# Fitting a nanobody to a MoaF-related protein

How can a binder cover a surface where greasy side chains lie among hydroxyl groups and charges of both signs? Burying hydrocarbon is generally favorable, but a polar group stripped of water needs a new partner. That is the problem posed by this site, a set of strands and adjoining loops on a MoaF-related domain-containing protein from *Sinorhizobium psoraleae*.

Target sequence: MTANNVQAIREGSILSYEWTEGGFTGNVYEVTLLPKGKLTWRGLEGSESGQSAIEDQVTVREVAPGVTQVAWLESVGYTVNLIIVPGEGRVFGLVTNGTEFYPHAGKLREVR

Starting nanobody (VHH): EVQLVESGGGLVQAGGSLRLSCVASGITISDDILAWYRQPPGNERDWVATIADDELFYADSVKGRFTVSRDNAKNTLYLQMNSLEPEDTATYYCWDRDNSIWGQGTLVTVSS

All structures and binding outcomes here are computed predictions rather than measurements. Numbering runs sequentially along each chain and follows no antibody scheme. Each candidate carries mutations in the baseline, meaning the best binder so far.

## CDR3 and CDR2 beside the target's basic residues

The p.Asp98Arg variant is predicted to bind less avidly than the baseline. Binder Asp98 makes a backbone hydrogen bond with target Arg42, whereas the candidate cannot be placed reliably. Repulsion between arginines is a plausible cause.

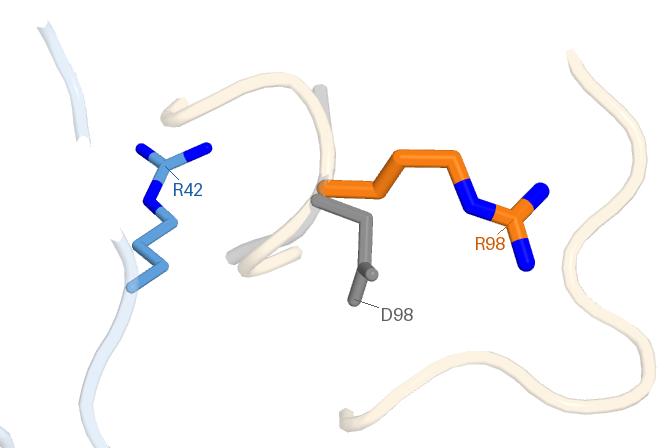
The p.Asp98Arg mutation beside target Arg42, with the old side chain gray, the new one orange and the target blue. Throughout, dashed lines are the polar contacts of just the one model drawn; some don't hold up in repeat predictions, and the text doesn't count them.

Consider p.Asp98Tyr: predicted affinity is lower than the baseline's. No dependable structure shows whether the backbone bond to target Arg42 survives. Tyrosine is neutral, so losing the small, acidic side chain may itself be costly.

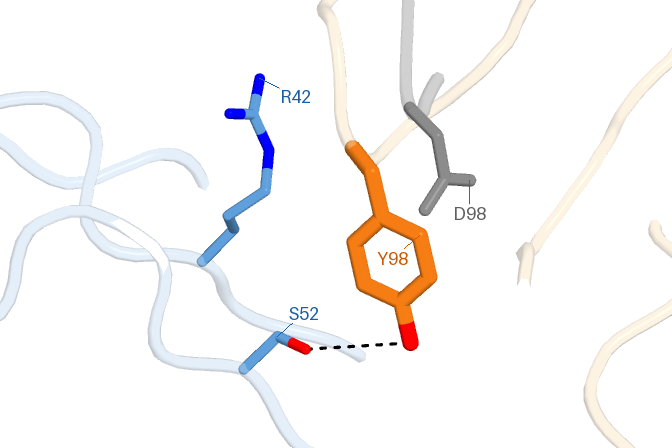
The p.Asp98Tyr mutation with target Arg42 and Ser52.

For the binder carrying p.Phe57Leu and p.Asp98Glu, modelled association is disfavored relative to the baseline. Leucine replaces a ring resting on target Leu34, Pro35 and Lys38, while glutamate lengthens the acid near target Arg42. The binding mode is uncertain, and neither mutation can be blamed alone.

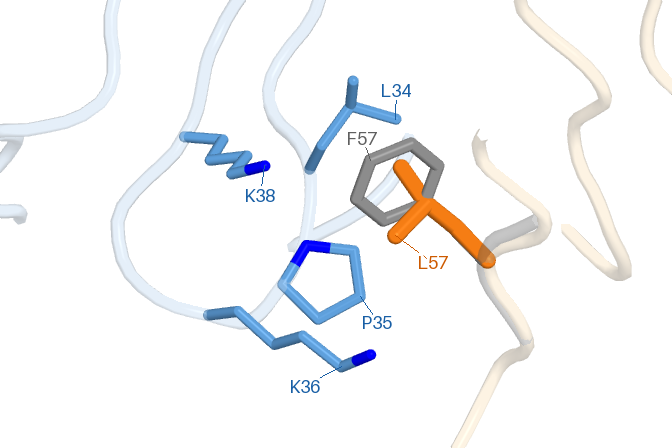
The p.Phe57Leu mutation, overlaid on the earlier pose, with target Leu34, Pro35, Lys36 and Lys38.

Following p.Arg97Tyr, the complex is predicted to show impaired binding. Despite their like charges, binder Arg97 lies against target Arg42 and makes a backbone hydrogen bond with it, besides bonding to target Ser52. Tyrosine may disturb this arrangement, though its placement is unresolved.

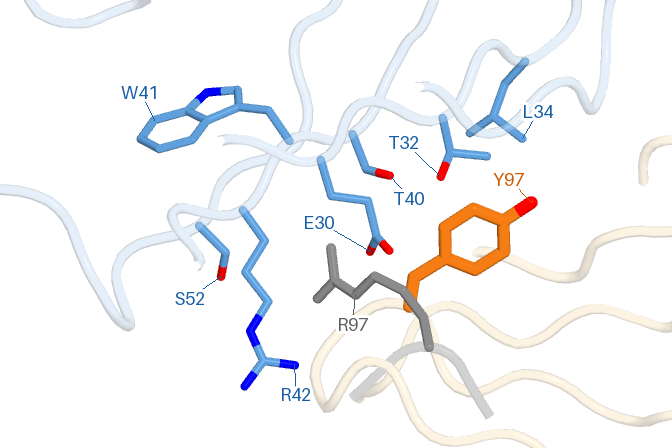
The p.Arg97Tyr mutation among target residues including Glu30, Arg42 and Ser52.

The variant with p.Glu55Tyr and p.Leu56Asn is expected to bind less avidly than the baseline. Binder Glu55 forms a salt bridge with target Lys38, while binder Leu56 has no consistent partner. Losing the bridge could matter, but two mutations and an unreliable structure leave the cause open.

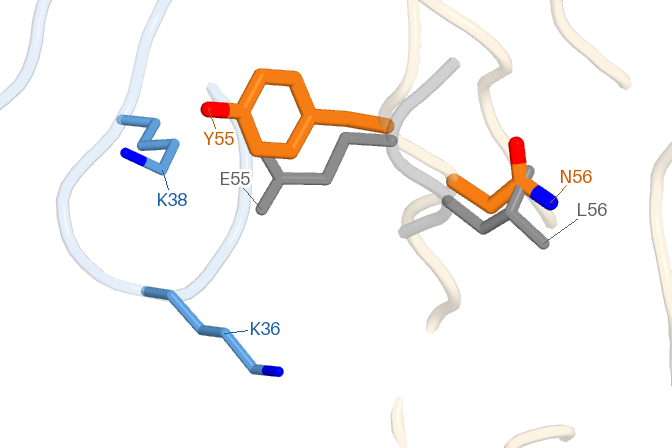
The p.Glu55Tyr and p.Leu56Asn mutations with target Lys36 and Lys38.

## CDR1 and CDR3 over the strands

Consider p.Ile33Pro with p.Ser100Gly: computed affinity is lowered. In the baseline, binder Ile33 touches target Thr40 and binder Ser100 hydrogen-bonds to target Arg42. The candidate finds no convincing orientation, perhaps because proline restricts a backbone and glycine loosens one. The starting design remains the baseline.

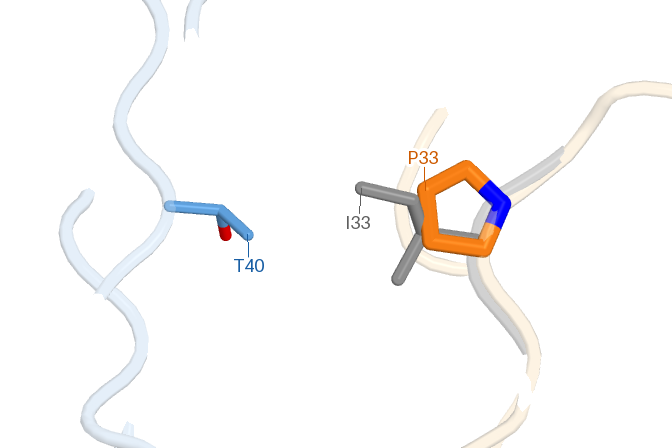
The p.Ile33Pro mutation, overlaid on the earlier pose, with target Thr40.

With p.Trp95Tyr, predicted association is favored over the baseline. Tryptophan rests against target Ile14 and Glu30; tyrosine keeps the Ile14 contact and hydrogen-bonds to target Glu30 and Arg112. Its hydroxyl seems to suit this border between nonpolar and charged surface. Binder Glu55 also gains a salt bridge to target Lys36, and binder Asp60 no longer sits near the like charge of target Glu11. This candidate becomes the baseline.

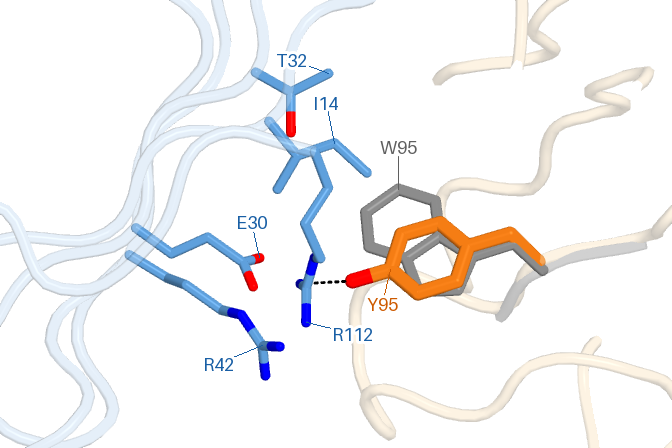
The p.Trp95Tyr mutation among target residues including Ile14, Glu30 and Arg112.

Following p.Ile33Phe and p.Tyr95Trp, modelled binding is greatly impaired, and no trustworthy pose emerges. The reversion removes the hydroxyl just gained, and phenylalanine may be too bulky where isoleucine meets target Thr40 and Ile54. Their effects cannot be fully separated.

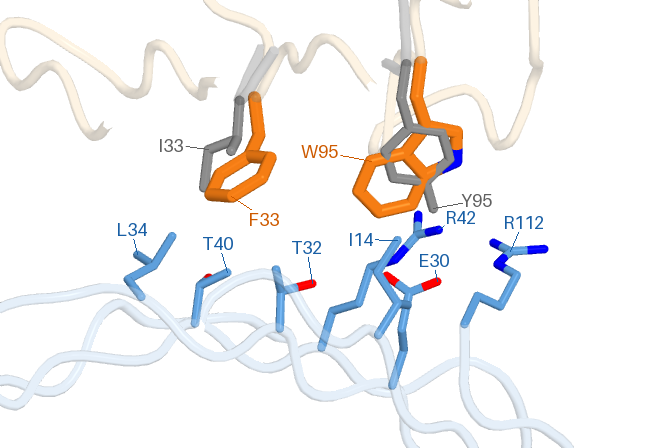
The p.Ile33Phe and p.Tyr95Trp mutations among target residues including Ile14, Glu30, Thr40 and Arg112.

## CDR2 and the target's lysines

The variant with p.Phe57Met and p.Ser100Glu is predicted to bind far less avidly than the baseline. It gives up the ring spanning target Leu34, Pro35, Lys36 and Lys38, and the serine bonded to target Arg42. Flexible methionine may cover that patch poorly, but the new contacts are unknown and either mutation could be responsible.

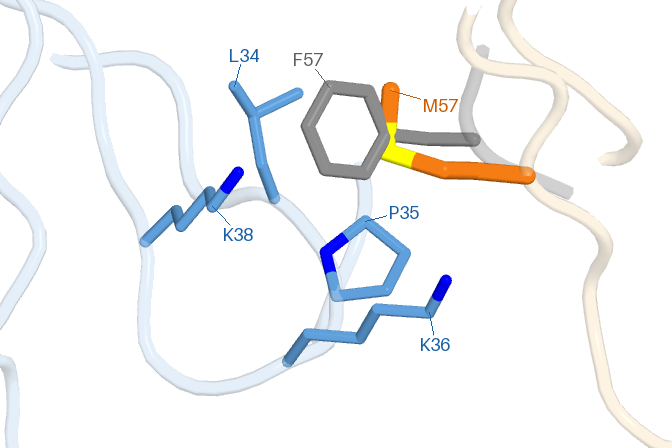
The p.Phe57Met mutation with target Leu34, Pro35, Lys36 and Lys38.

Consider p.Glu55Gln: predicted affinity is lowered. Glutamate bridges to target Lys36 and Lys38, whereas glutamine only grazes target Lys38 and Ile54. Because the two side chains are similar in size, charge is probably what counts.

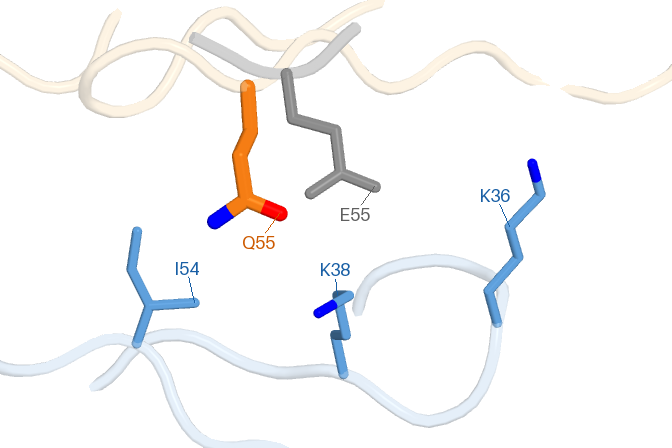
The p.Glu55Gln mutation with target Lys36, Lys38 and Ile54.

## Around target Thr40 and Arg42

For the binder carrying p.Ile33Gln, computed association is favored over the baseline. Isoleucine simply leans on target Thr40 and Ile54; glutamine stays against Thr40 and hydrogen-bonds to it and to target Thr32. An amide plausibly serves these hydroxyl-bearing residues better. Binder Phe57 also reaches target Ile54, although binder Glu55, Tyr95 and Trp102 lose their respective interactions with target Lys36, Glu30 and Ile14. Gln33 joins Tyr95 in the baseline.

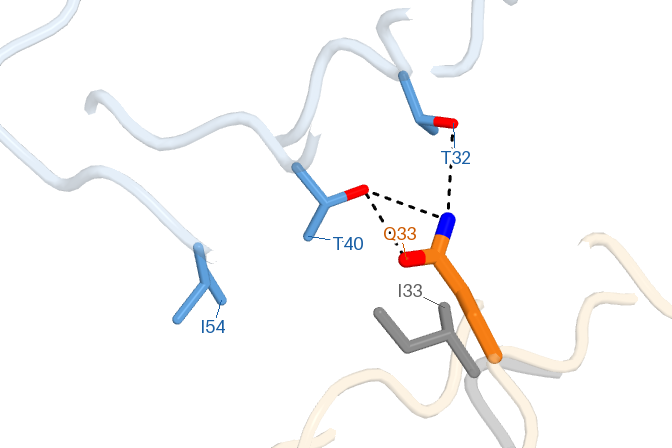
The p.Ile33Gln mutation with target Thr32, Thr40 and Ile54.

Following p.Arg97Asp, predicted binding is greatly impaired. Arginine supplies packing and a backbone hydrogen bond at target Arg42, and the aspartate candidate has no well-defined placement. An opposite charge is apparently insufficient in this background.

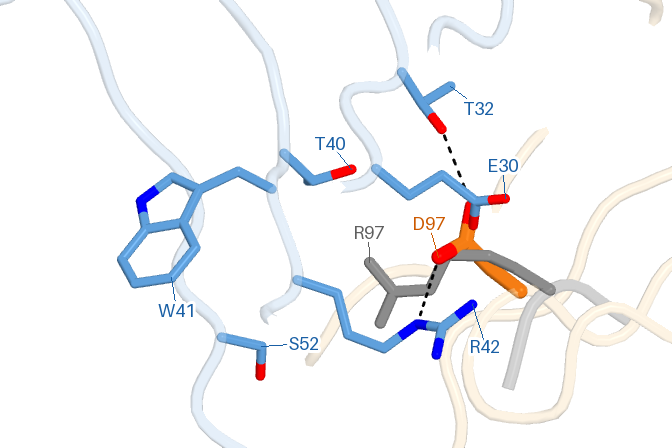
The p.Arg97Asp mutation among target residues including Glu30, Thr40 and Arg42.

The variant with p.Arg97Tyr and p.Ser100Gly is expected to bind far less avidly than the baseline. Binder residue 97 trades its hold on target Arg42 for contact with target Thr32, and the glycine scarcely reaches that arginine. Binder Gln33 loses both hydrogen bonds, and binder Phe57 leaves target Ile54. Restored contacts from binder Tyr95 and Trp102 seem unable to compensate.

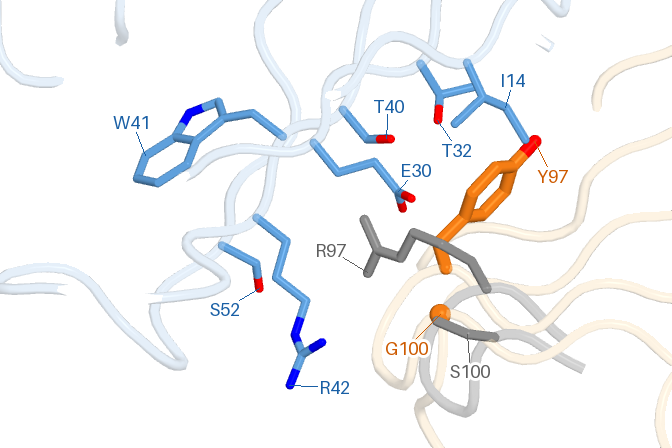
The p.Arg97Tyr and p.Ser100Gly mutations among target residues including Thr32, Thr40 and Arg42.

## The target's Ser52–Ile54 strand and neighboring Arg42

Consider p.Asp53Tyr with p.Tyr95Trp: predicted affinity is raised. Where aspartate touches only target Ile54, the new tyrosine covers target Thr40, Ala53 and Ile54, and hydrogen-bonds to target Ser52 and the Ala53 backbone. Binder Trp95 keeps target Ile14 but lacks the bond to target Arg112. In the binder's framework, Tyr37, Arg45 and Trp102 gain contacts with target Gly12, Arg10 and Ile14, respectively. Broader coverage by binder Tyr53 is an attractive explanation, though it is not tested alone. Both mutations carry forward.

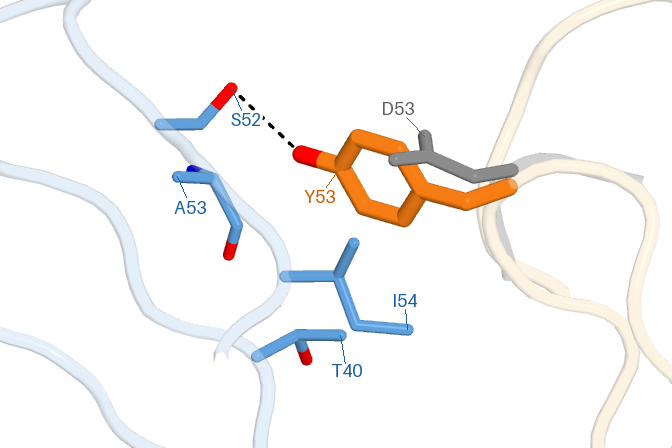
The p.Asp53Tyr mutation with target Thr40, Ser52, Ala53 and Ile54.

With p.Asp98Arg on this baseline, modelled association is strongly disfavored. Old and new residues alike merely brush target Arg42. Binder Arg97 gains a hydrogen bond to target Thr40, while binder Arg45 loses one to target Arg10. These contacts do not explain so large a drop, though charge repulsion may contribute.

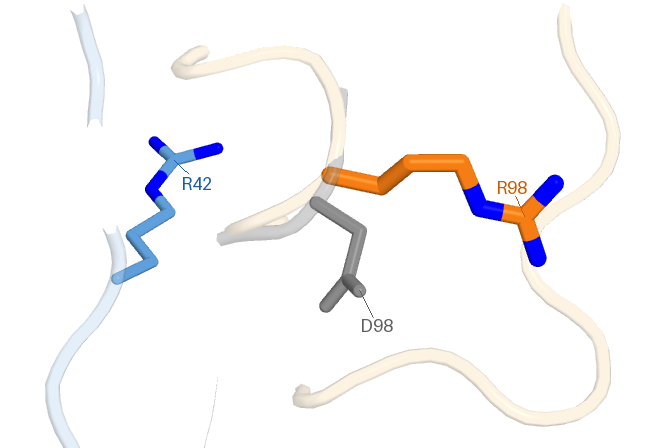
The p.Asp98Arg mutation beside target Arg42.

Following p.Tyr53Phe and p.Arg97Asp, the complex is predicted to show improved binding. Phenylalanine loses tyrosine's hydrogen bonds but lies across target Thr40, Ser52, Ala53 and Ile54. Binder Asp97 and Asp98 now both form salt bridges with target Arg42, although Asp97 approaches the like charge of target Glu30. Binder Arg45 and Ser100 lose hydrogen bonds, and binder Trp102 leaves target Ile14. The contrast with p.Arg97Asp alone suggests that its effect depends on the surrounding sequence, but neither mutation earns sole credit. Both enter the baseline.

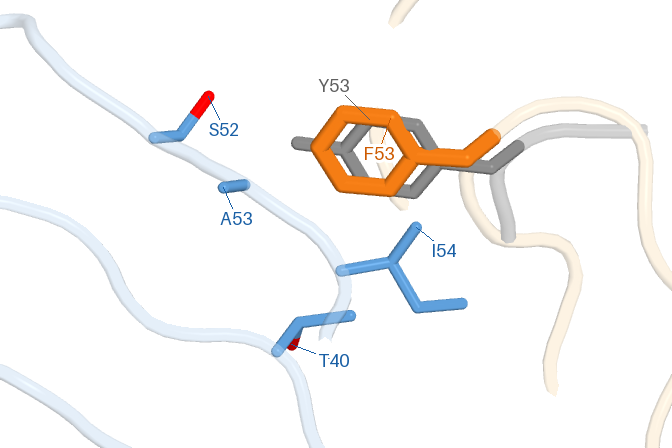
The p.Tyr53Phe mutation with target Thr40, Ser52, Ala53 and Ile54.

The p.Phe53Glu variant is predicted to bind far less avidly than the baseline. Of the ring's partners, glutamate retains only target Ile54, and binder Asp98 loses its packing and salt bridge with target Arg42. The ring may therefore steady the interface beyond its own patch, and it stays.

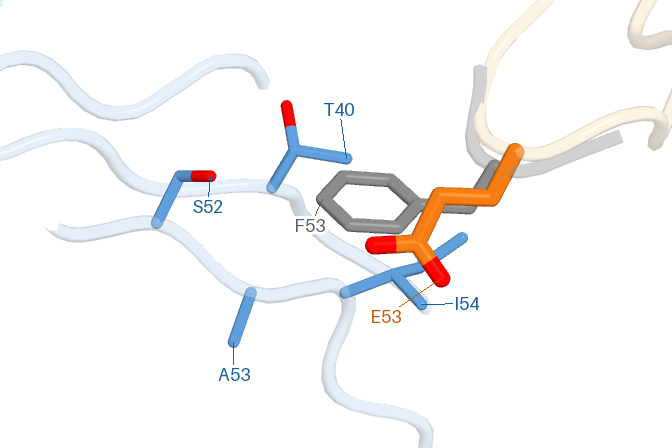
The p.Phe53Glu mutation with target Thr40, Ser52, Ala53 and Ile54.

## The whole interface

The best design carries p.Ile33Gln, p.Asp53Phe and p.Arg97Asp, with position 95 back to tryptophan. Its interface is confidently modelled, and it is predicted to bind far better than the starting nanobody.

Final sequence: EVQLVESGGGLVQAGGSLRLSCVASGITISDDQLAWYRQPPGNERDWVATIAFDELFYADSVKGRFTVSRDNAKNTLYLQMNSLEPEDTATYYCWDDDNSIWGQGTLVTVSS

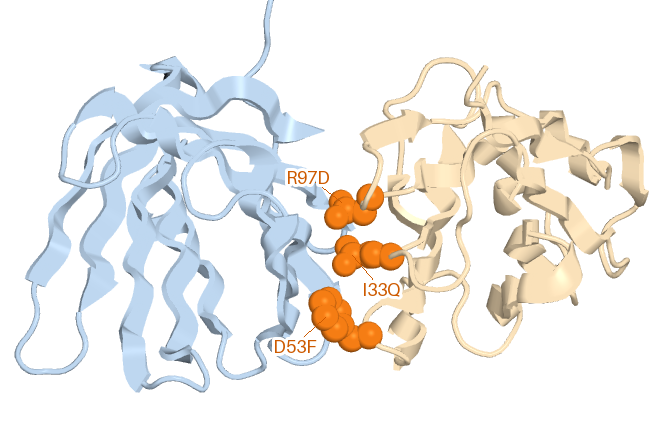
The final complex, with the target pale blue, the binder pale orange and side chains that differ from the start as orange spheres.

The predictions favor aromatic rings at binder position 53, over target Thr40 and Ser52–Ile54, and at position 57, over target Leu34 and Pro35, though 57 is only mutated alongside other positions. They favor glutamine at 33 for hydrogen bonding to target Thr40, and a ring at 95 against target Ile14. Tyrosine does better there in the one isolated comparison, yet tryptophan serves in the best design.

They also favor acids facing the target's bases: binder Glu55 at target Lys38, and binder Asp98 at target Arg42, joined by Asp97 in the design bearing Phe53. Binder Tyr37, Asp46, Trp47 and Thr50 complete the modelled interface but remain untested. The changes to avoid, by these predictions, are neutralizing binder position 55, placing arginine or tyrosine at 98, placing tyrosine at 97, and trading the ring at 53 for an acid.